# Nanobody variants against Immunity protein 50

Target, Immunity protein 50: MNWNDLDGSVLFNKVFSRPIKISEIDIFDIKIDREGSTVIISFDLIDEIPDQPPTKWMKGYNRCRCGINCGGVSQMKIEGVSPSMPAKININKHGSHVEVSISGDAINMYLQCFHVQMMGPSVYISN

Starting nanobody, numbered sequentially along the chain: QVQLVETGGGLVQPGGSLRLSCTASGFTFRFSRMYWVRQAPGKGLEWLSEIRSLSLSTSYADSVKGRFTISRDNAKNTLYLQMNSLQPDDTAVYFCAKRNPRGGSGLRGIEYWGQGTQVTVSS

Structure prediction before any mutation:
Amino acid sequence: MNWNDLDGSVLFNKVFSRPIKISEIDIFDIKIDREGSTVIISFDLIDEIPDQPPTKWMKGYNRCRCGINCGGVSQMKIEGVSPSMPAKININKHGSHVEVSISGDAINMYLQCFHVQMMGPSVYISN
Amino acid sequence: QVQLVETGGGLVQPGGSLRLSCTASGFTFRFSRMYWVRQAPGKGLEWLSEIRSLSLSTSYADSVKGRFTISRDNAKNTLYLQMNSLQPDDTAVYFCAKRNPRGGSGLRGIEYWGQGTQVTVSS
């Protein structure tokens, strides 16, 4: 499955000339919103940056920030925390629910939810 | 400056083995997808193998599958190619290559190359 296949990927599909497989991320933050049973995960893509930028985007960017909005979360497990959390992510759709699994040296995470929506992308420069 | 320096080439008899190394600097190696590519005498470039950054997922060209093994040591910024069951048609210059994160995969996705190391398999 590709990032391009998620709901909310219209901008993502415009700024990348090819499908981008869901695989490696560097997690920036995890926000849990109990009001909507929502988990938002913000991350950078590893080794993938936009090749079709809109003309108004800054030049010289070397990072791509994305996120996923996981709605209707019914189960969540998080193990480990670190200032740096590179990980592999898998998103599996099973009829009535979606499973999100994240595994890295510093973090392991599992979510069961009803829906996953893509957020971003945006770009920036990291020194 | 990005630098990729291949070592470990040489002369080997058919059926023999070699291990190539590539030392990388000037970029975040552990976040980069890396490739091995070769060029045989009088032929074009042939993509051989890919290893992903963190998942360590690998893929191989059919011509080398089962005989060659790509690996990496992210702590040492080093890429490896273990070559077994070498045959005369494996004779080539072997290149370490860094993927362009703005590009695709395979040869079209390469932004930096090493100088190459010669492997010669003599019958």

All structures and outcomes here come from computation, and none has been measured.

## 1. S32R

Is the S32R mutant expected to bind the target worse than the starting design?

Yes, far worse. Ser32, in the binder's CDR1, only grazes target Asp47, and with arginine there the complex cannot be modelled reliably. A positive charge near an aspartate looks attractive, but the long side chain may not fit. The starting design remains the current lead.

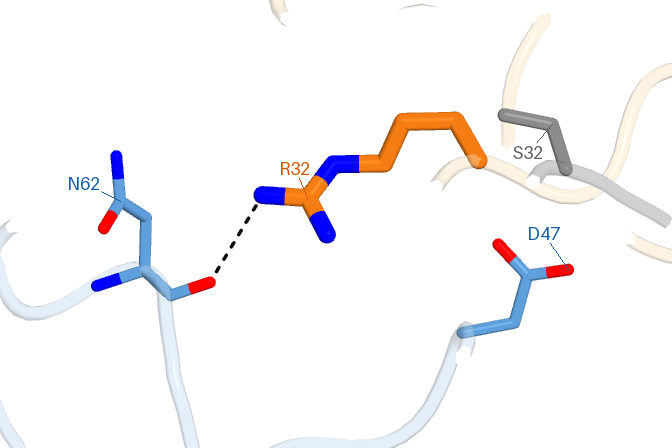
S32R near target Asp47 and Asn62, with the old side chain in gray, the new one in orange and target residues in blue. Here and below, any dashes link polar atoms that lie close in one sampled model; the discussion ignores those that don't recur across predictions.

## 2. S55R

How does the S55R mutant bind compared with the current lead?

It is predicted to bind far more weakly. Ser55 in CDR2 hydrogen-bonds to target Glu24, which lies in a strand. Arginine could in principle pair with that glutamate, yet the mutant finds no convincing binding position. A distance that suits a short hydroxyl side chain is probably too cramped for arginine, and Ser55 stays.

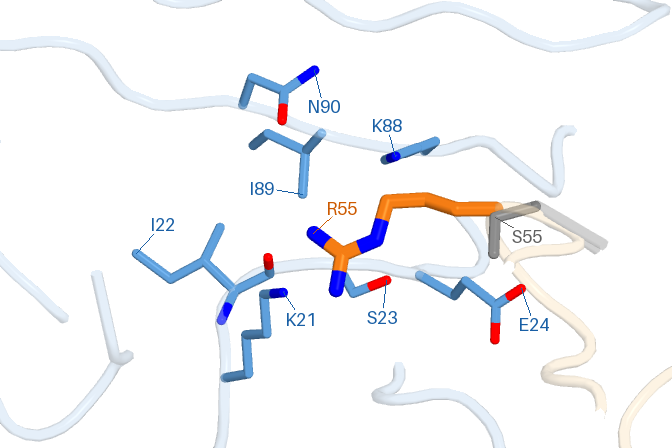
S55R laid onto the earlier design's pose, with target residues including Ser23, Glu24 and Lys88.

## 3. S53A

Does S53A make the binder–target association less stable?

No, the modelled association becomes more stable. Ser53 in CDR2 hydrogen-bonds to target Glu24, whereas alanine only brushes Glu24 and Ile46. A hydroxyl must shed water to enter an interface, and this one's bond may not have repaid that cost. The S53A mutant becomes the current lead.

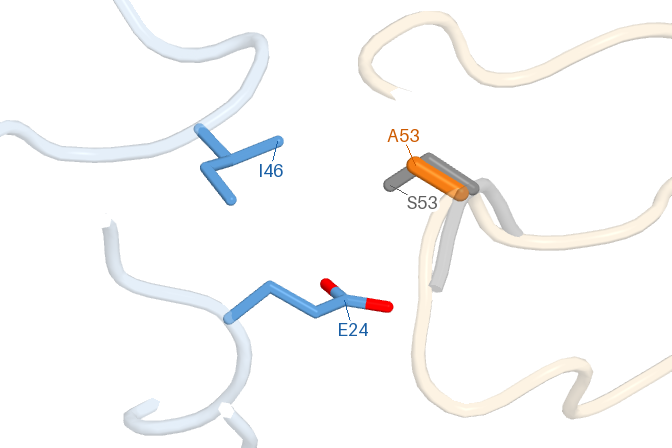
S53A beside target Glu24 and Ile46.

## 4. P101Y

Is P101Y beneficial, detrimental or neutral?

It is strongly detrimental to predicted binding. Pro101 in CDR3 rests against target Asp47 and Ile49, and its backbone hydrogen-bonds to that of Ile49. The tyrosine mutant yields no dependable complex and is dropped. Proline restricts the backbone, so it may hold CDR3 in the shape that meets this target loop.

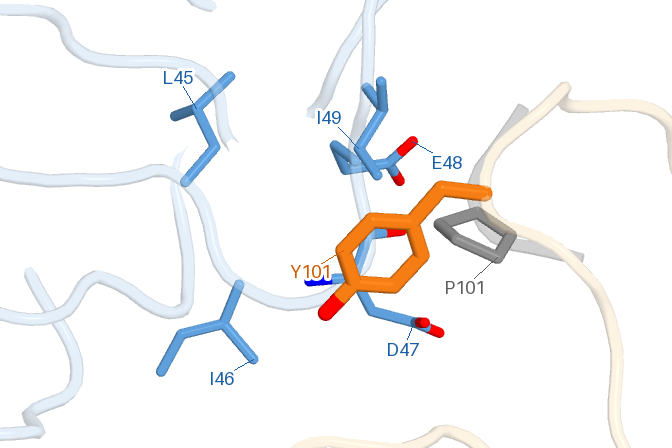
P101Y overlaid on the earlier pose, alongside target Leu45 through Ile49.

## 5. R33K

Does R33K affect how the nanobody binds the target?

It seems to: computed binding weakens sharply. Arg33 in CDR1 forms a salt bridge with target Glu48 and hydrogen-bonds through its backbone to Asp47. Lysine keeps the charge, but the binder's placement becomes uncertain. This suggests a need for arginine's reach or its flat guanidinium group, which pairs well with a carboxylate. Arg33 is retained.

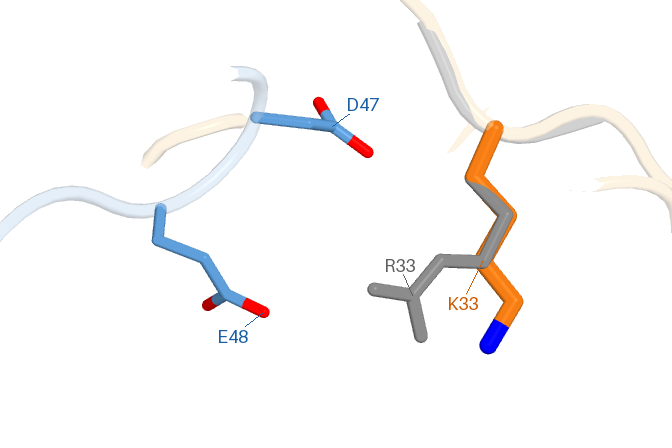
R33K superimposed on the earlier pose, with target Asp47 and Glu48.

## 6. A53R

Is A53R a swap you would regret ordering?

Probably, since predicted binding gets much worse. Ala53 in CDR2 makes only light contact with target Glu24 and Ile46, and arginine leaves no well-defined complex. With alanine ahead of both serine and arginine, the site seems to prefer something small and nonpolar despite the nearby acid. The current lead keeps Ala53.

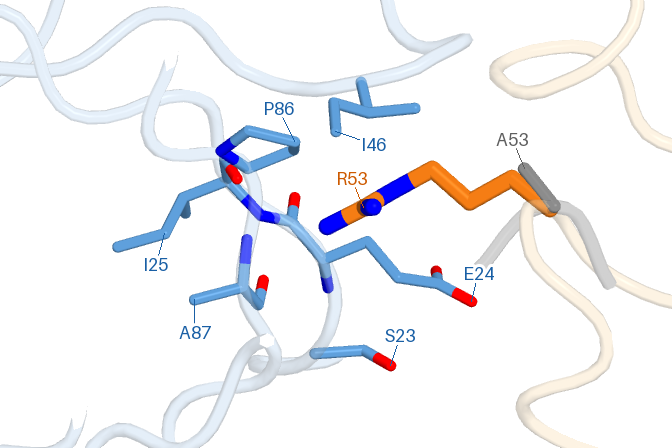
A53R placed on the earlier pose, among target residues including Glu24, Ile46 and Pro86.

## 7. P101K

Is the P101K mutant going to bind the target worse?

Yes, the prediction is far worse. Lysine offers a positive charge near target Asp47 and Glu48, but removes the CDR3 proline ring that lies against Asp47 and Ile49. No trustworthy arrangement emerges, and the swap is discarded. A complementary charge apparently cannot replace proline's compact, rigid shape.

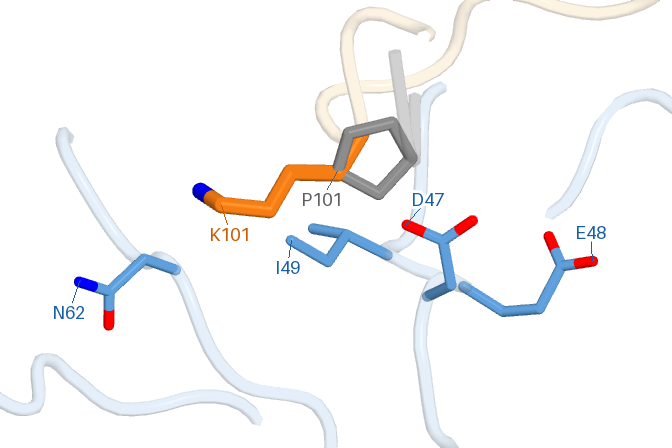
P101K laid onto the earlier pose, with target Asp47, Glu48, Ile49 and Asn62.

## 8. R99Y

How does binding by the R99Y mutant compare with the current lead?

It is expected to be much weaker. Arg99 in CDR3 forms salt bridges with target Asp47 and Glu48 and hydrogen-bonds to the Asp47 backbone, though it also sits close to the like-charged target Arg18. Tyrosine gives no reliable docking. Losing the attraction to the acids probably outweighs any relief from repulsion, and Arg99 stays.

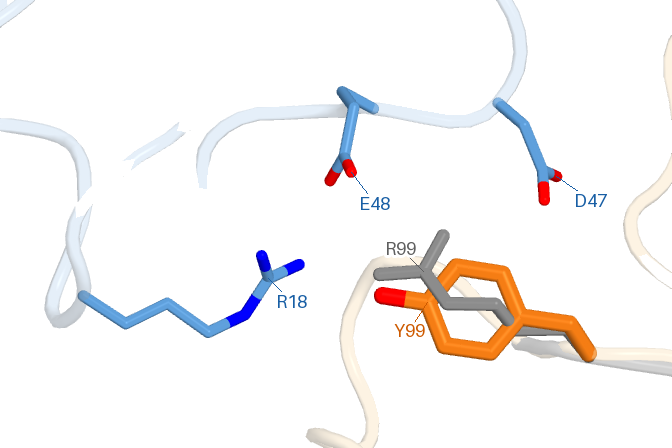
R99Y overlaid on the earlier pose, near target Arg18, Asp47 and Glu48.

## 9. P101I

Does P101I destabilize the association?

Yes, the computed association is far less stable. Isoleucine might seem a natural partner for target Ile49, which Pro101 of CDR3 contacts, but the mutant has no clear position on the target. Hydrophobicity alone appears insufficient without the ring that constrains the backbone. The current lead is unchanged.

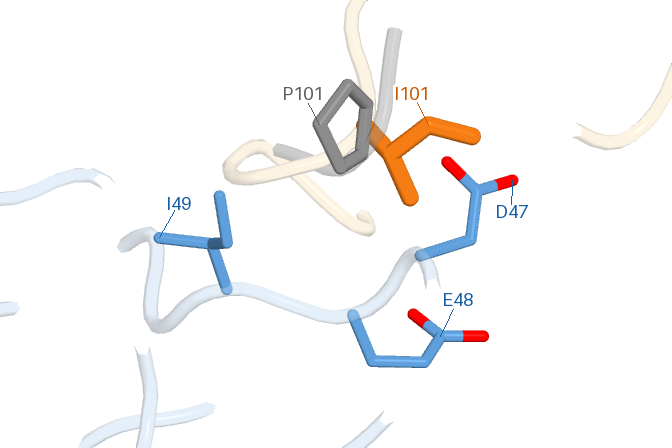
P101I set onto the earlier pose, beside target Asp47, Glu48 and Ile49.

## 10. L54V

Which word fits L54V: beneficial, detrimental or neutral?

Beneficial, according to the prediction. In the current lead, Leu54 of CDR2 nestles against target Glu24, Ile46 and Pro86, with a hydrogen bond from its backbone to Glu24. Valine preserves all of this and also touches Ala87. The shorter, beta-branched side chain may settle more snugly into this largely nonpolar patch. L54V joins S53A in the current lead.

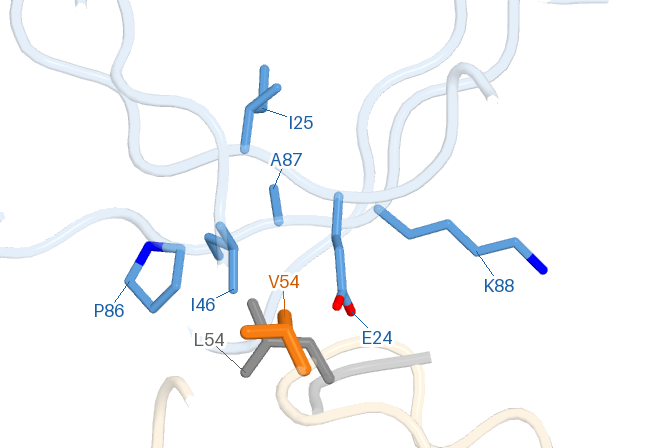
L54V among target residues including Glu24, Ile46, Pro86 and Ala87.

## 11. P101I with Val54

With Val54 now in the binder, does P101I affect binding?

It appears to: predicted binding again falls steeply. Pro101 still lies against target Asp47 and Ile49 and shares a backbone hydrogen bond with Ile49, while isoleucine again leaves the complex unresolved. The gain in CDR2 does not seem to reduce the dependence on CDR3, and proline is kept.

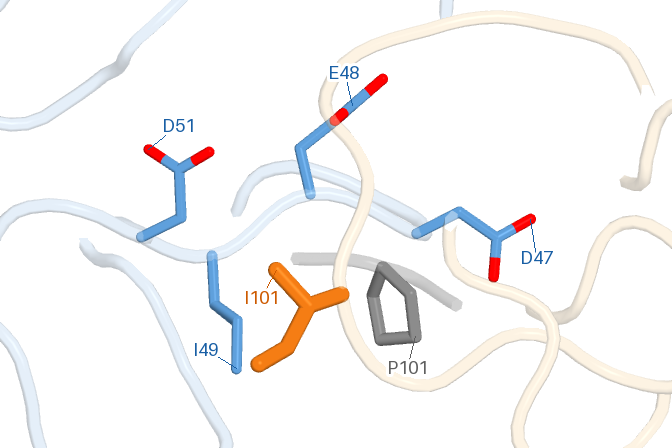
P101I with target Asp47, Glu48, Ile49 and Asp51.

## 12. R102Y

As far as binding goes, would you regret ordering R102Y?

Probably, because modelled binding is far worse. Arg102 in CDR3 leans on target Ile49 and hydrogen-bonds to the backbone of Tyr61. The tyrosine mutant cannot be placed with confidence and is set aside. Arginine combines a flexible stem for packing with hydrogen-bond donors at its tip, a geometry that a stiff aromatic ring may be unable to copy.

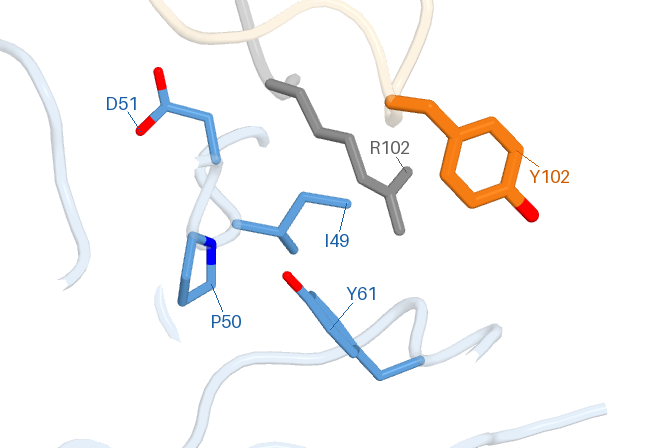
R102Y superimposed on the earlier pose, with target Ile49, Pro50, Asp51 and Tyr61.

## 13. R33N

Will the R33N mutant bind the target worse?

Yes, it is predicted to bind far worse. Asparagine keeps this CDR1 position's backbone hydrogen bond to target Asp47 but loses the salt bridge to Glu48.

Other contacts appear: binder Thr28 hydrogen-bonds to target Arg63, binder Arg30 forms a salt bridge with target Asp26, and the backbones of binder Phe31 and target Asp47 share a hydrogen bond. These do not rescue the mutant. Together with R33K, the result suggests that arginine's particular pairing with Glu48 matters, and Arg33 stays.

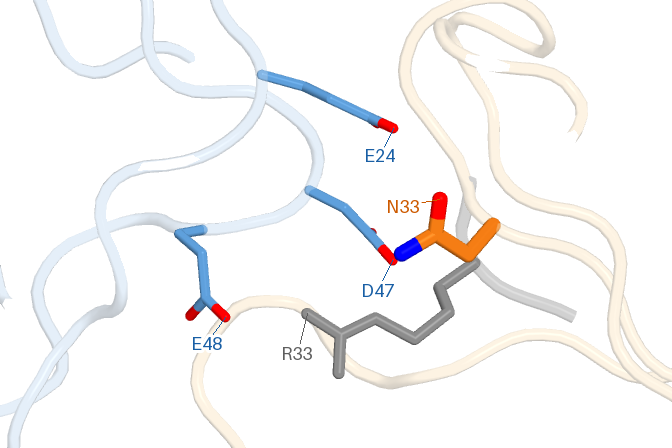
R33N with target Glu24, Asp47 and Glu48.

## 14. R99Y with Val54

How does R99Y compare with the current lead now that both carry Val54?

The mutant is again computed to bind much more weakly. Arg99 still engages target Asp47 and Glu48, now without the close approach to Arg18. Tyrosine cannot form those salt bridges, which plausibly explains why no credible complex results. The swap is not carried forward.

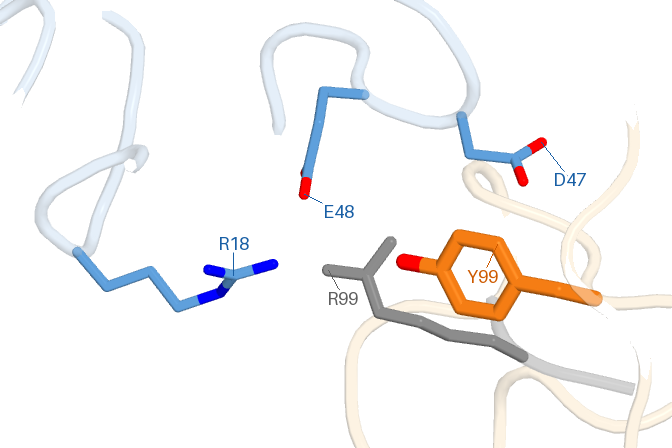
R99Y beside target Arg18, Asp47 and Glu48.

## 15. R99G

Does R99G make the complex less stable?

Yes, its predicted stability drops greatly. Glycine removes the side chain that links this CDR3 position to target Asp47 and Glu48, and the binding mode becomes uncertain. It may also loosen the loop. Since tiny glycine and bulky tyrosine both fare badly, the missing charge is a likelier common cause than crowding. The current lead stands.

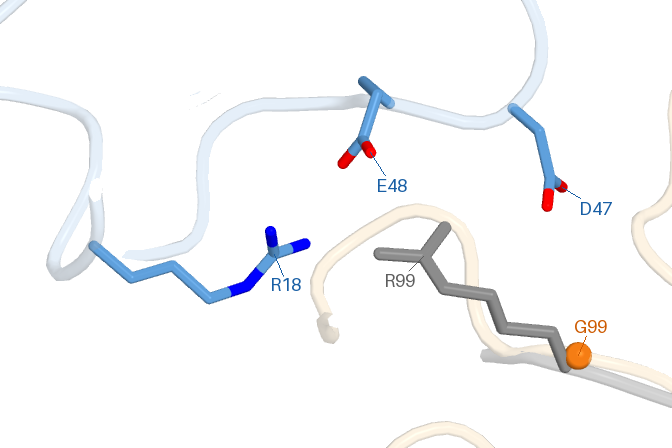
R99G laid onto the earlier pose, with target Arg18, Asp47 and Glu48.

## 16. S57E

Would you call S57E beneficial, detrimental or neutral?

It is beneficial for predicted binding. Ser57 in CDR2 has no consistent contact with the target. Glutamate forms a salt bridge with target Lys21 and a hydrogen bond to Ser23, and binder Ser55 also gains a hydrogen bond to Ser23. The added length and negative charge probably let it engage a loop that serine could not reach. S57E enters the current lead.

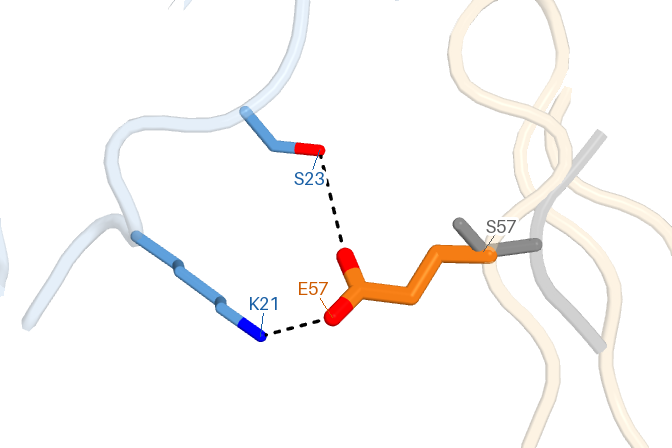
S57E next to target Lys21 and Ser23.

## 17. R99K

Does R99K change how well the nanobody binds?

It doesn't appear to: predicted binding is about the same. Lysine at this CDR3 position keeps the salt bridge to target Glu48 and the hydrogen bond to the Asp47 backbone, but lacks arginine's salt bridge to Asp47. That bridge seems dispensable while a long, positive side chain maintains the other contacts. The same swap is very costly at binder position 33, so whether it is conservative depends on the site. With no clear gain, Arg99 stays.

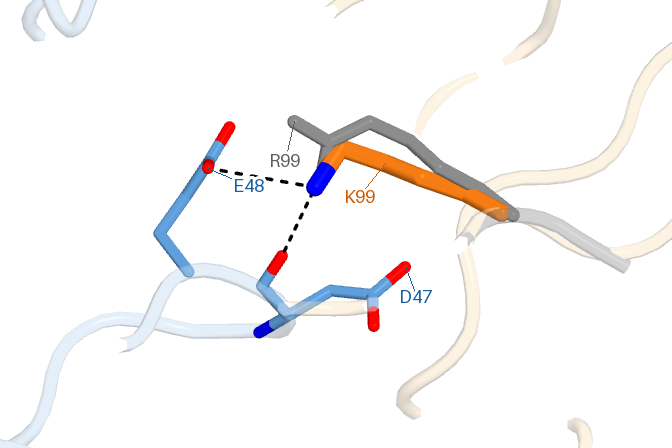
R99K next to target Asp47 and Glu48.

## The best design and what this target wants

The best design is mutant 16, which carries S53A, L54V and S57E, all in CDR2. Its predicted binding is far better than that of the start, and its interface is modelled with confidence.

Final sequence: QVQLVETGGGLVQPGGSLRLSCTASGFTFRFSRMYWVRQAPGKGLEWLSEIRAVSLETSYADSVKGRFTISRDNAKNTLYLQMNSLQPDDTAVYFCAKRNPRGGSGLRGIEYWGQGTQVTVSS

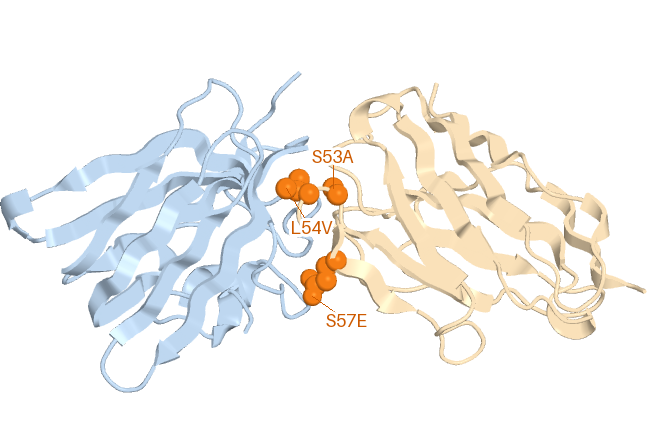
The whole final complex, with the target in pale blue, the binder in pale orange and the side chains changed by S53A, L54V and S57E as orange spheres.

At the target's acidic loop, around Asp47 and Glu48, the predictions favor positive side chains at binder positions 33 and 99. Position 33 prefers arginine to both lysine and asparagine, while position 99 accepts arginine or lysine. Nearby, they favor binder Pro101 against target Asp47 and Ile49, and binder Arg102 reaching along Ile49 to the Tyr61 backbone.

Around target Glu24, Ile46, Pro86 and Ala87, they favor compact nonpolar side chains: alanine at binder position 53 and valine at 54, both of which hydrogen-bond to Glu24 through their backbones in the final model. Binder Ser55 and Glu57 supply polar partners for target Ser23, with Glu57 also pairing with Lys21. Binder Phe31 lies against target Ile46 and Pro86, and binder Arg52 against Ser23 and Glu24, although no swap tests either position.

The predictions disfavor arginine at binder positions 32, 53 and 55, even with a target acid close by. They also weigh against losing the positive charge at 99, replacing the proline at 101 or putting tyrosine at 102.